The site on this DUF6908 domain-containing protein posed a problem of mixed chemistry. A binder had to cover a hydrophobic stretch of strand and the start of a helix while accommodating the arginines and lysines around them. The starting design, an 81-residue minibinder, met this surface with a loop and two helices. All structures were computer models, and every effect on binding was predicted from them rather than measured.

Target sequence: MDNVWKIIQFCGGLDALKVCYIRLENPGYMPLVIEHIGSGPRDLPMISVAHYYKQNGDPMRDPEMTFEVNDQSGARVPYFLPVMYQQDGVSLYQEAVYRDGDKIMVRPRLVKDLGSFARMWDRNIGEQGFVEIARTRFSEIHAASQAQNALPLP

Starting binder: MSEDNIKTISVTIKVGEEGEEPEIYNFEMEIDLNKEYTVDELLSKLKKRAFEVHGVASSRISDSDEVKYALIDILNANLSQ

This is the structural model for those sequences.
Amino acid sequence: MDNVWKIIQFCGGLDALKVCYIRLENPGYMPLVIEHIGSGPRDLPMISVAHYYKQNGDPMRDPEMTFEVNDQSGARVPYFLPVMYQQDGVSLYQEAVYRDGDKIMVRPRLVKDLGSFARMWDRNIGEQGFVEIARTRFSEIHAASQAQNALPLP
Amino acid sequence: MSEDNIKTISVTIKVGEEGEEPEIYNFEMEIDLNKEYTVDELLSKLKKRAFEVHGVASSRISDSDEVKYALIDILNANLSQ
Repeated sequence: MDNVWKIIQFCGGLDALKVCYIRLENPGYMPLVIEHIGSGPRDLPMISVAHYYKQNGDPMRDPEMTFEVNDQSGARVPYFLPVMYQQDGVSLYQEAVYRDGDKIMVRPRLVKDLGSFARMWDRNIGEQGFVEIARTRFSEIHAASQAQNALPLP
Repeated sequence: MSEDNIKTISVTIKVGEEGEEPEIYNFEMEIDLNKEYTVDELLSKLKKRAFEVHGVASSRISDSDEVKYALIDILNANLSQ
């Protein structure tokens, strides 16, 4: 998930996602949305990565994946554990990792299949130009924020 | 074709007492893709395999949540290649 991680880092990292969300638009593709959605089954930060379209004014996930992010390894890119997959248009919902009482349950086939899908999706996110859109947008926001801090503004 | 339900994952563990050089062990373990596991079951499989391959006593491998949670990340990394 190198491209998704780059997008998150341009926004200001996981801490920035606790107070905002990322929405990236590129004409010809569905909007890409990245959100911090609390804690996952291991009590680690959980993020949502989704494409949305609208059906009768309602946002429809196509798809959404959630990941538990382990940034403790010191690796350049943290581990993204696929937790959930959802696609509203076909009423598909899958959980690869979940808590059942005191136990954490793991479904290795879903971990494998969702991990493979996530890698392909991350590559597509990069090829569709979303990383460059994020770099530009967050550079502009950072520049505007610095100008605002340099001026006495409300 | 090989059995598509059984996957072999590679595991590396560090074992050591405080003040000693850590011992590094590398081994493989089998994961049944059609089985749902608890994290505790996965750790028990790891401990059994470490003993079978290297003679590492199970008491030398931590039961901490940190170790258990790292095992899930190792599983993800191996399966998602």

The first trial combined Y69D and I72Y, which were predicted to be strongly unfavorable for binding. Both sat on the binder's second helix, where Y69 had rested on target R42 and I104, and I72 on target R42, L81 and V106. No reliable bound structure emerged. A tyrosine may have been too large for the space at 72, though the two substitutions could not be separated.

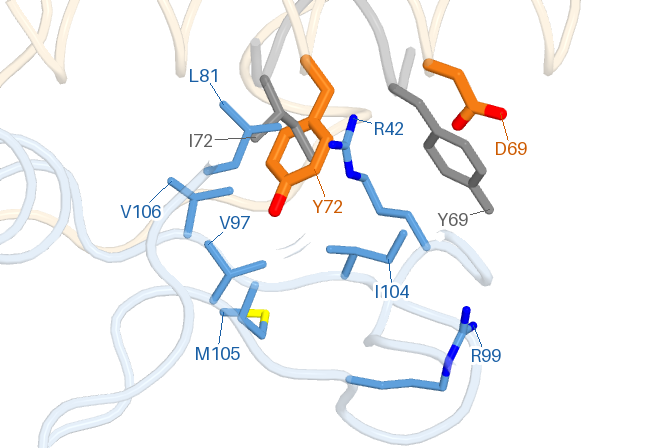
I72Y and Y69D near target R42, L81, I104 and V106, with old side chains gray, new ones orange and target residues blue. Here and below, any dashes link polar atoms that lie close in one sampled model; the text counts only contacts that most of the models share.

With N76P and Q81F in place, the modelled binder underperformed the running best, still the starting design. Proline kept the contacts with target L81 and V111 but lost the asparagine's hydrogen bond to the target F80 backbone. The terminal phenylalanine found no stable partner, and binder S80 let go of target G115 and R119. Proline, lacking an amide hydrogen, plausibly disturbed the end of the helix.

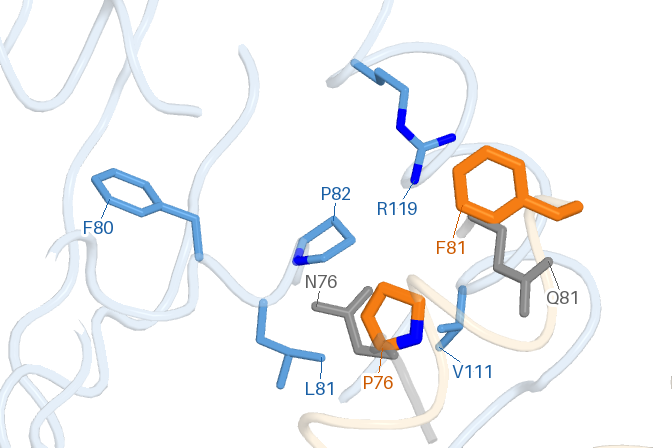
N76P and Q81F with target F80, L81, V111 and R119.

The predicted effect of K14G and V39I was neutral. Position 14, on the binder's first strand, stayed off the interface. Isoleucine at 39, on the first helix, kept valine's main-chain hydrogen bond and side-chain contact with target I104, so the extra carbon reached nothing new.

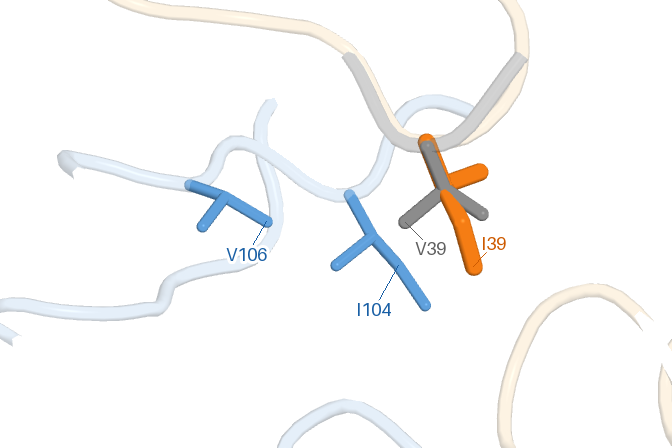
V39I beside target I104 and V106.

Once I31D and Y69F were made, the computed interaction was severely undermined, and no dependable complex was obtained. I31, on the binder's second strand, had lain against target P108. Putting a carboxylate in that nonpolar setting seemed a likelier cause than removing the hydroxyl at 69, although neither was tested alone.

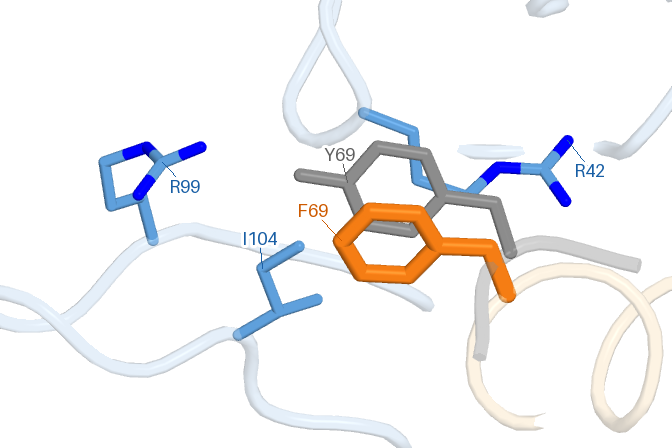
Y69F near target R42, R99 and I104.

I72L together with N76S was favorable for predicted binding. Leucine retained the contacts with target R42, L81 and V106. Serine gave up the asparagine's contacts with target F80, L81 and V111, and instead touched and hydrogen-bonded to target Y79. The smaller side chain may have let the helix settle toward that ring, though the leucine could equally have contributed. Both were carried forward.

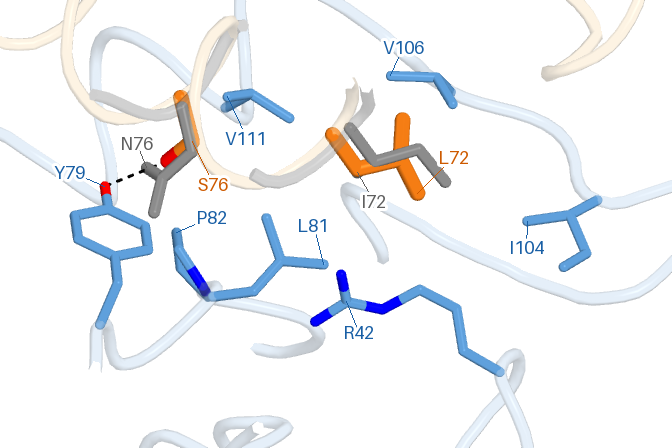
I72L and N76S among target R42, Y79, L81, V106 and V111.

With V39L and N78Q added, the binder was expected to outbind the running best. Leucine held target I104 through main chain and side chain as valine had, and position 78, on the second helix, remained off the interface. The gain appeared at binder L72, which now reached target V97, suggesting a subtle repacking of the hydrophobic patch. This design became the running best.

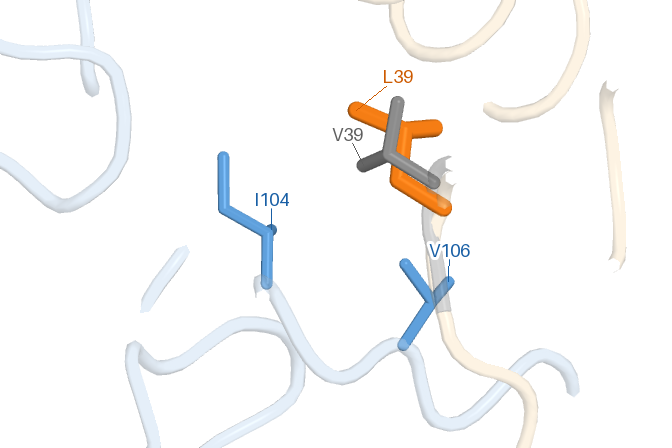
V39L beside target I104 and V106.

The effect of N5R and Q81D on computed binding was neutral. Near the binder's N terminus, arginine lost the asparagine's hydrogen bond to target R109, while binder L33 gained a main-chain bond to that residue. At the C terminus, aspartate formed a salt bridge with target R119. The changes may have cancelled, or these peripheral contacts may have counted for little.

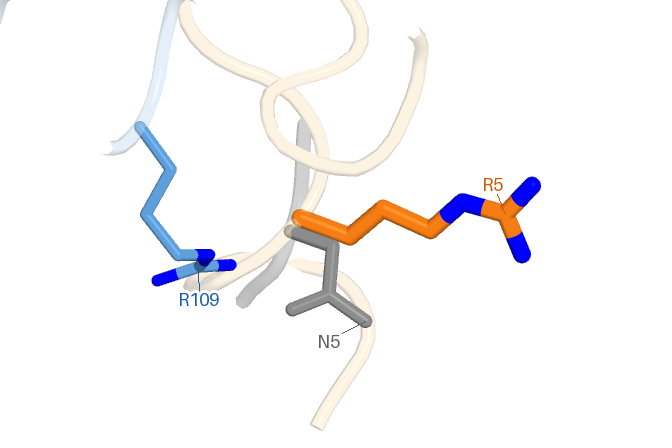
N5R next to target R109.

After E36F and S80A, the modelled interaction was preserved at the level of the running best. In the binder's loop, E36 had hydrogen-bonded to target Y98, touched M105 and formed a salt bridge with R107; phenylalanine merely leaned on R107. Alanine at 80 lost target K112 but kept G115 and the backbone hydrogen bonds to S116 and R119. Neither the salt bridge nor the serine hydroxyl seemed essential.

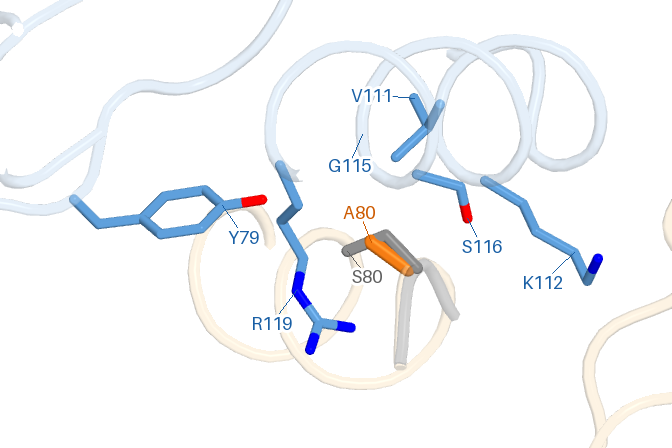
S80A with target K112, G115, S116 and R119.

L75A and L79R, both on the second helix, were predicted to be unfavorable. L75 had only grazed target V106, but L79 had covered target P108 and K112. Arginine left those partners and lay near target R119, a like charge. Binder L42 and E36 also lost contacts. Repulsion and the loss of two hydrophobic side chains could both have unsettled the pose.

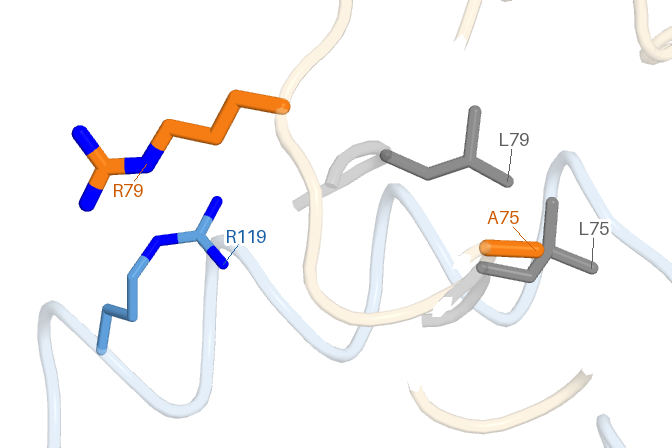
L79R and L75A with target R119, the old binder laid onto the new pose.

Carrying E36L and Y69W, the binder appeared in the model to match the running best. Leucine gave up the polar bonds at 36 but still lay along target M105 and R107. Tryptophan kept the backbone hydrogen bond to target R42 and additionally touched L44, with no net benefit for the pair.

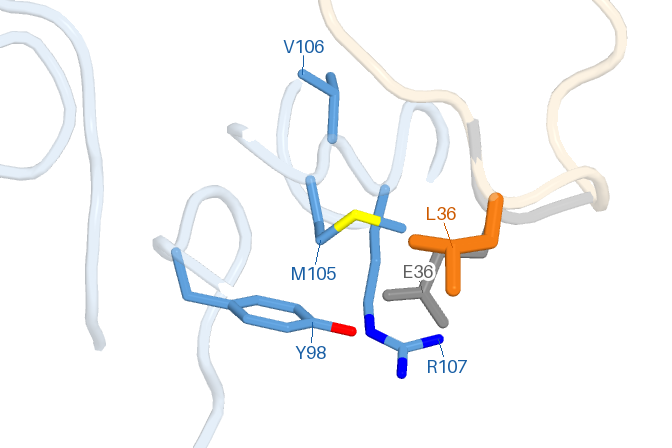
E36L beside target Y98, M105 and R107.

I74Q with S76A had a neutral effect on predicted binding. Position 74, on the second helix, made no steady contact before or after. Alanine still met target Y79 without a hydrogen bond, while binder L72 lost target V97 and binder S80 lost K112. Small size at 76 therefore seemed to matter more than the hydroxyl.

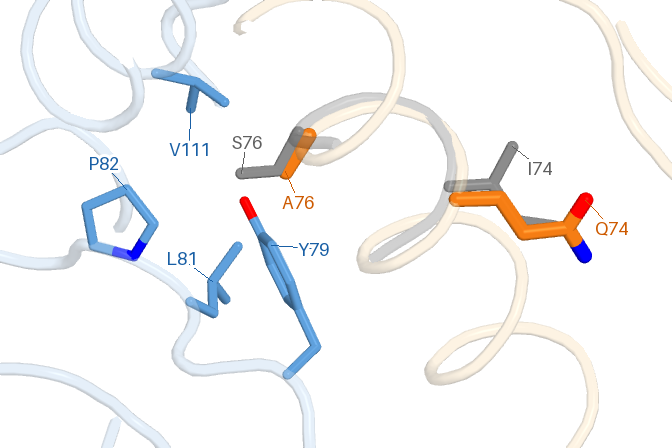
S76A and I74Q with target Y79, L81, P82 and V111.

Once K35T and L42M were introduced, the computed interaction held about steady. Loop position 35 only brushed target V106 and P108 with either residue. Methionine, on the first helix, took over leucine's contact with target V106, as one flexible hydrophobic side chain often can for another.

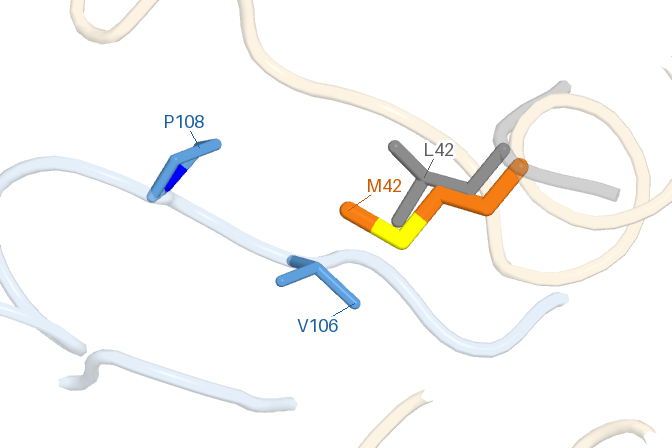
L42M near target V106 and P108.

Y69E and S80Y were unfavorable for modelled binding. Glutamate kept the backbone bond to target R42 and reached L44, but formed no salt bridge. Tyrosine spread over target Y79, K112, G115, S116 and R119, yet lost the backbone bond to R119. A ring may have been too bulky opposite G115, or the charge at 69 poorly placed; broader contact did not rescue the pair.

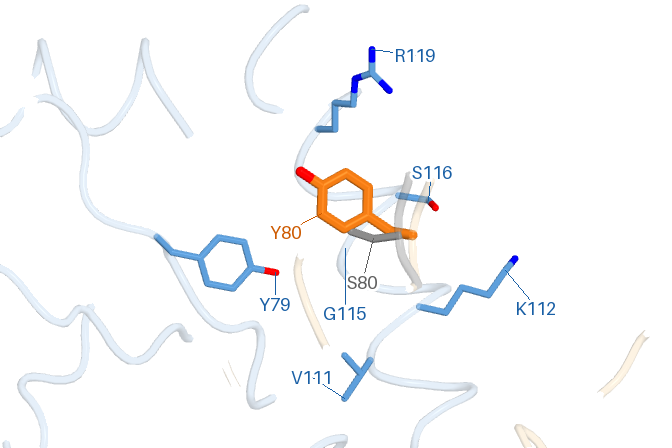
S80Y against target Y79, K112, G115, S116 and R119.

With E36R and A77H, the binder was predicted to equal the running best. Arginine kept the hydrogen bond to target Y98 but put a like charge beside R107. On the second helix, histidine traded alanine's backbone bond to target Y79 for a bond to R119, and binder S76 lost its hold on Y79. That even charge reversal was tolerated suggested a permissive position 36.

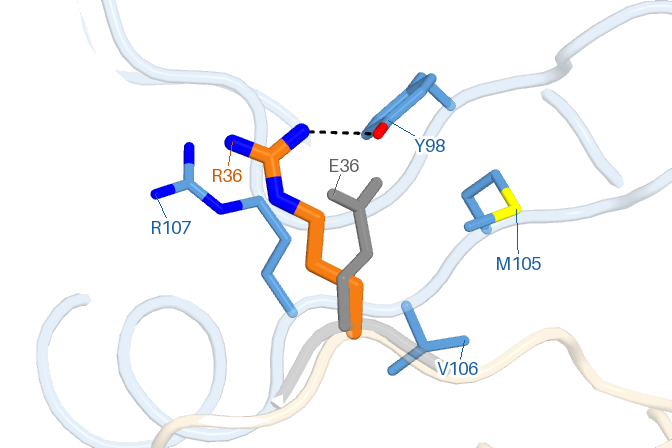
E36R beside target Y98, M105 and R107.

The computed effect of D32L and Y37V was neutral. Position 32, on the second strand, scarcely reached target P108 either way. In the loop, valine lost the tyrosine's contact with P108, and binder L42 slipped off target V106. The main-chain bond from 37 to V106 survived and was perhaps that position's main contribution.

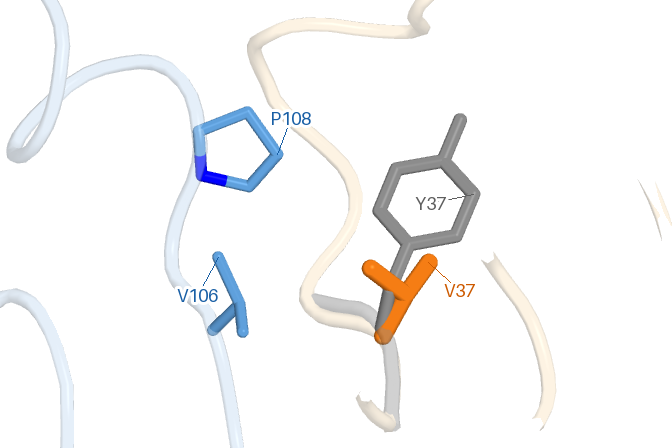
Y37V near target V106 and P108.

When Y37V was paired with S76I, the predicted interaction weakened. Valine behaved as before, which pointed to the isoleucine. It left target Y79 for P82, while binder A77 lost its backbone bond to Y79 and binder L72 lost V97. A bulky, branched side chain probably displaced the helix, and new backbone bonds to target R109 did not compensate.

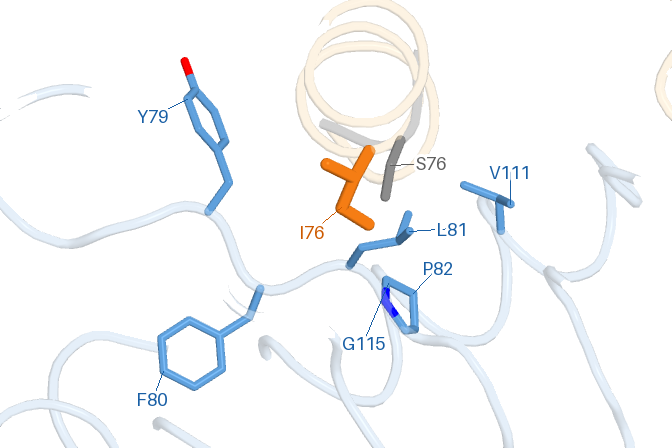
S76I among target Y79, L81, P82 and V111.

N34T with Y69Q was predicted to be neutral. Threonine dropped the loop's side-chain hydrogen bond to target R109. Glutamine kept the backbone bond to target R42, added a bond to that residue's main chain and touched L44. An aromatic ring was apparently not required at 69.

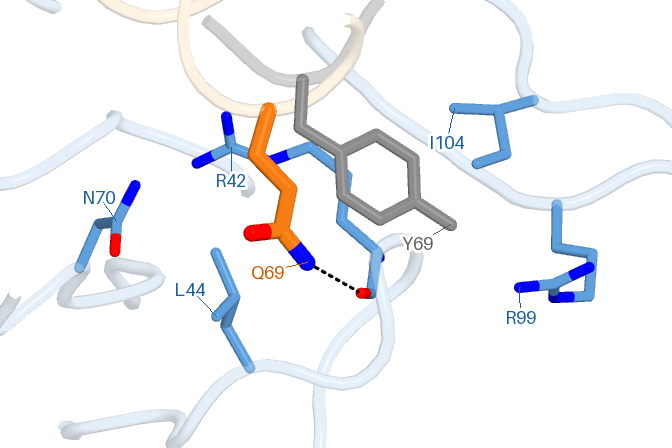
Y69Q near target R42, L44 and I104.

With D32P and Y37E in place, the modelled binder matched the running best. Proline remained at the fringe of target P108. Glutamate, like valine, lost the ring's contact with P108 but retained the main-chain bond to target V106, again suggesting that the backbone mattered most there.

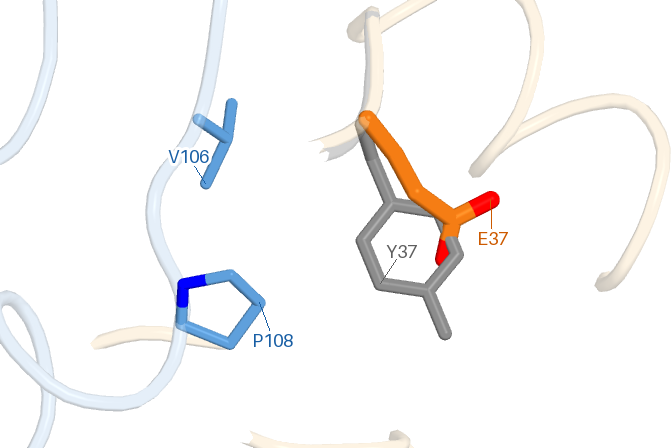
Y37E near target V106 and P108.

The effect of L39Y and Y69I on predicted binding was detrimental. Tyrosine kept its hold on target I104 and extended to R42, while isoleucine kept the R42 contacts and added L44. Elsewhere, binder S76 lost its hydrogen bond to target Y79, and binder E36 lost contact area with Y98 and M105. The larger residue at 39 may have shifted the binder, although a branched residue in the helix at 69 could also have cost something.

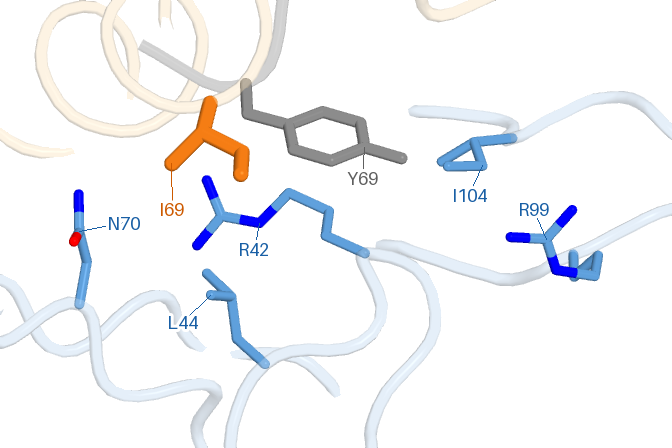
Y69I near target R42, L44 and I104.

The best design overall came from the sixth trial and carried V39L, I72L, N76S and N78Q. It was predicted to bind better than the start, with a confidently modelled interface.

Final binder: MSEDNIKTISVTIKVGEEGEEPEIYNFEMEIDLNKEYTLDELLSKLKKRAFEVHGVASSRISDSDEVKYALLDILSAQLSQ

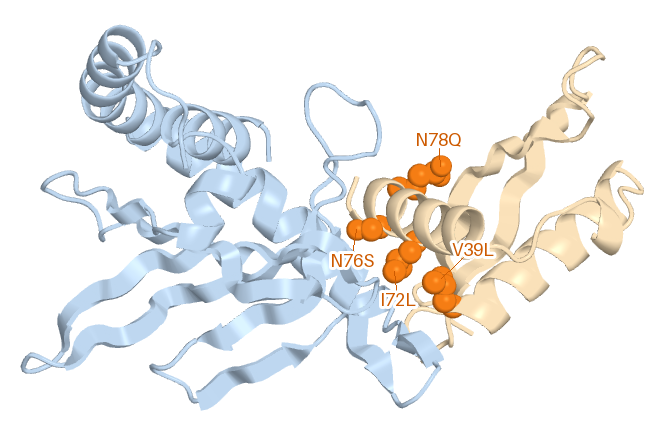
The whole final complex, with the target pale blue, the binder pale orange and the side chains that differ from the start as orange spheres.

The predictions favored a binder that paired its main chain at 37 and 39 with target V106 and I104, and covered the nonpolar patch with medium-sized hydrophobic side chains. That meant leucine at 39 against target I104, leucine or methionine at 42 against V106, leucine at 72 against L81, V97 and V106, and isoleucine at 31 and leucine at 79 against P108. They favored serine or alanine at 76, facing target Y79, and at 80, facing G115. Binder D73 supplied a salt bridge to target R42 but was never varied. Positions 32 and 34 to 37 tolerated varied side chains, and 69 accepted tyrosine, tryptophan or glutamine.

With the caution that substitutions always came in pairs, the predictions argued against tyrosine at 39, 72 or 80, proline or isoleucine at 76, acidic residues at 31 or 69, and arginine at 79. New salt bridges and hydrogen bonds at the rim brought no net predicted gain; the improvements came with modest changes of shape near the hydrophobic centre.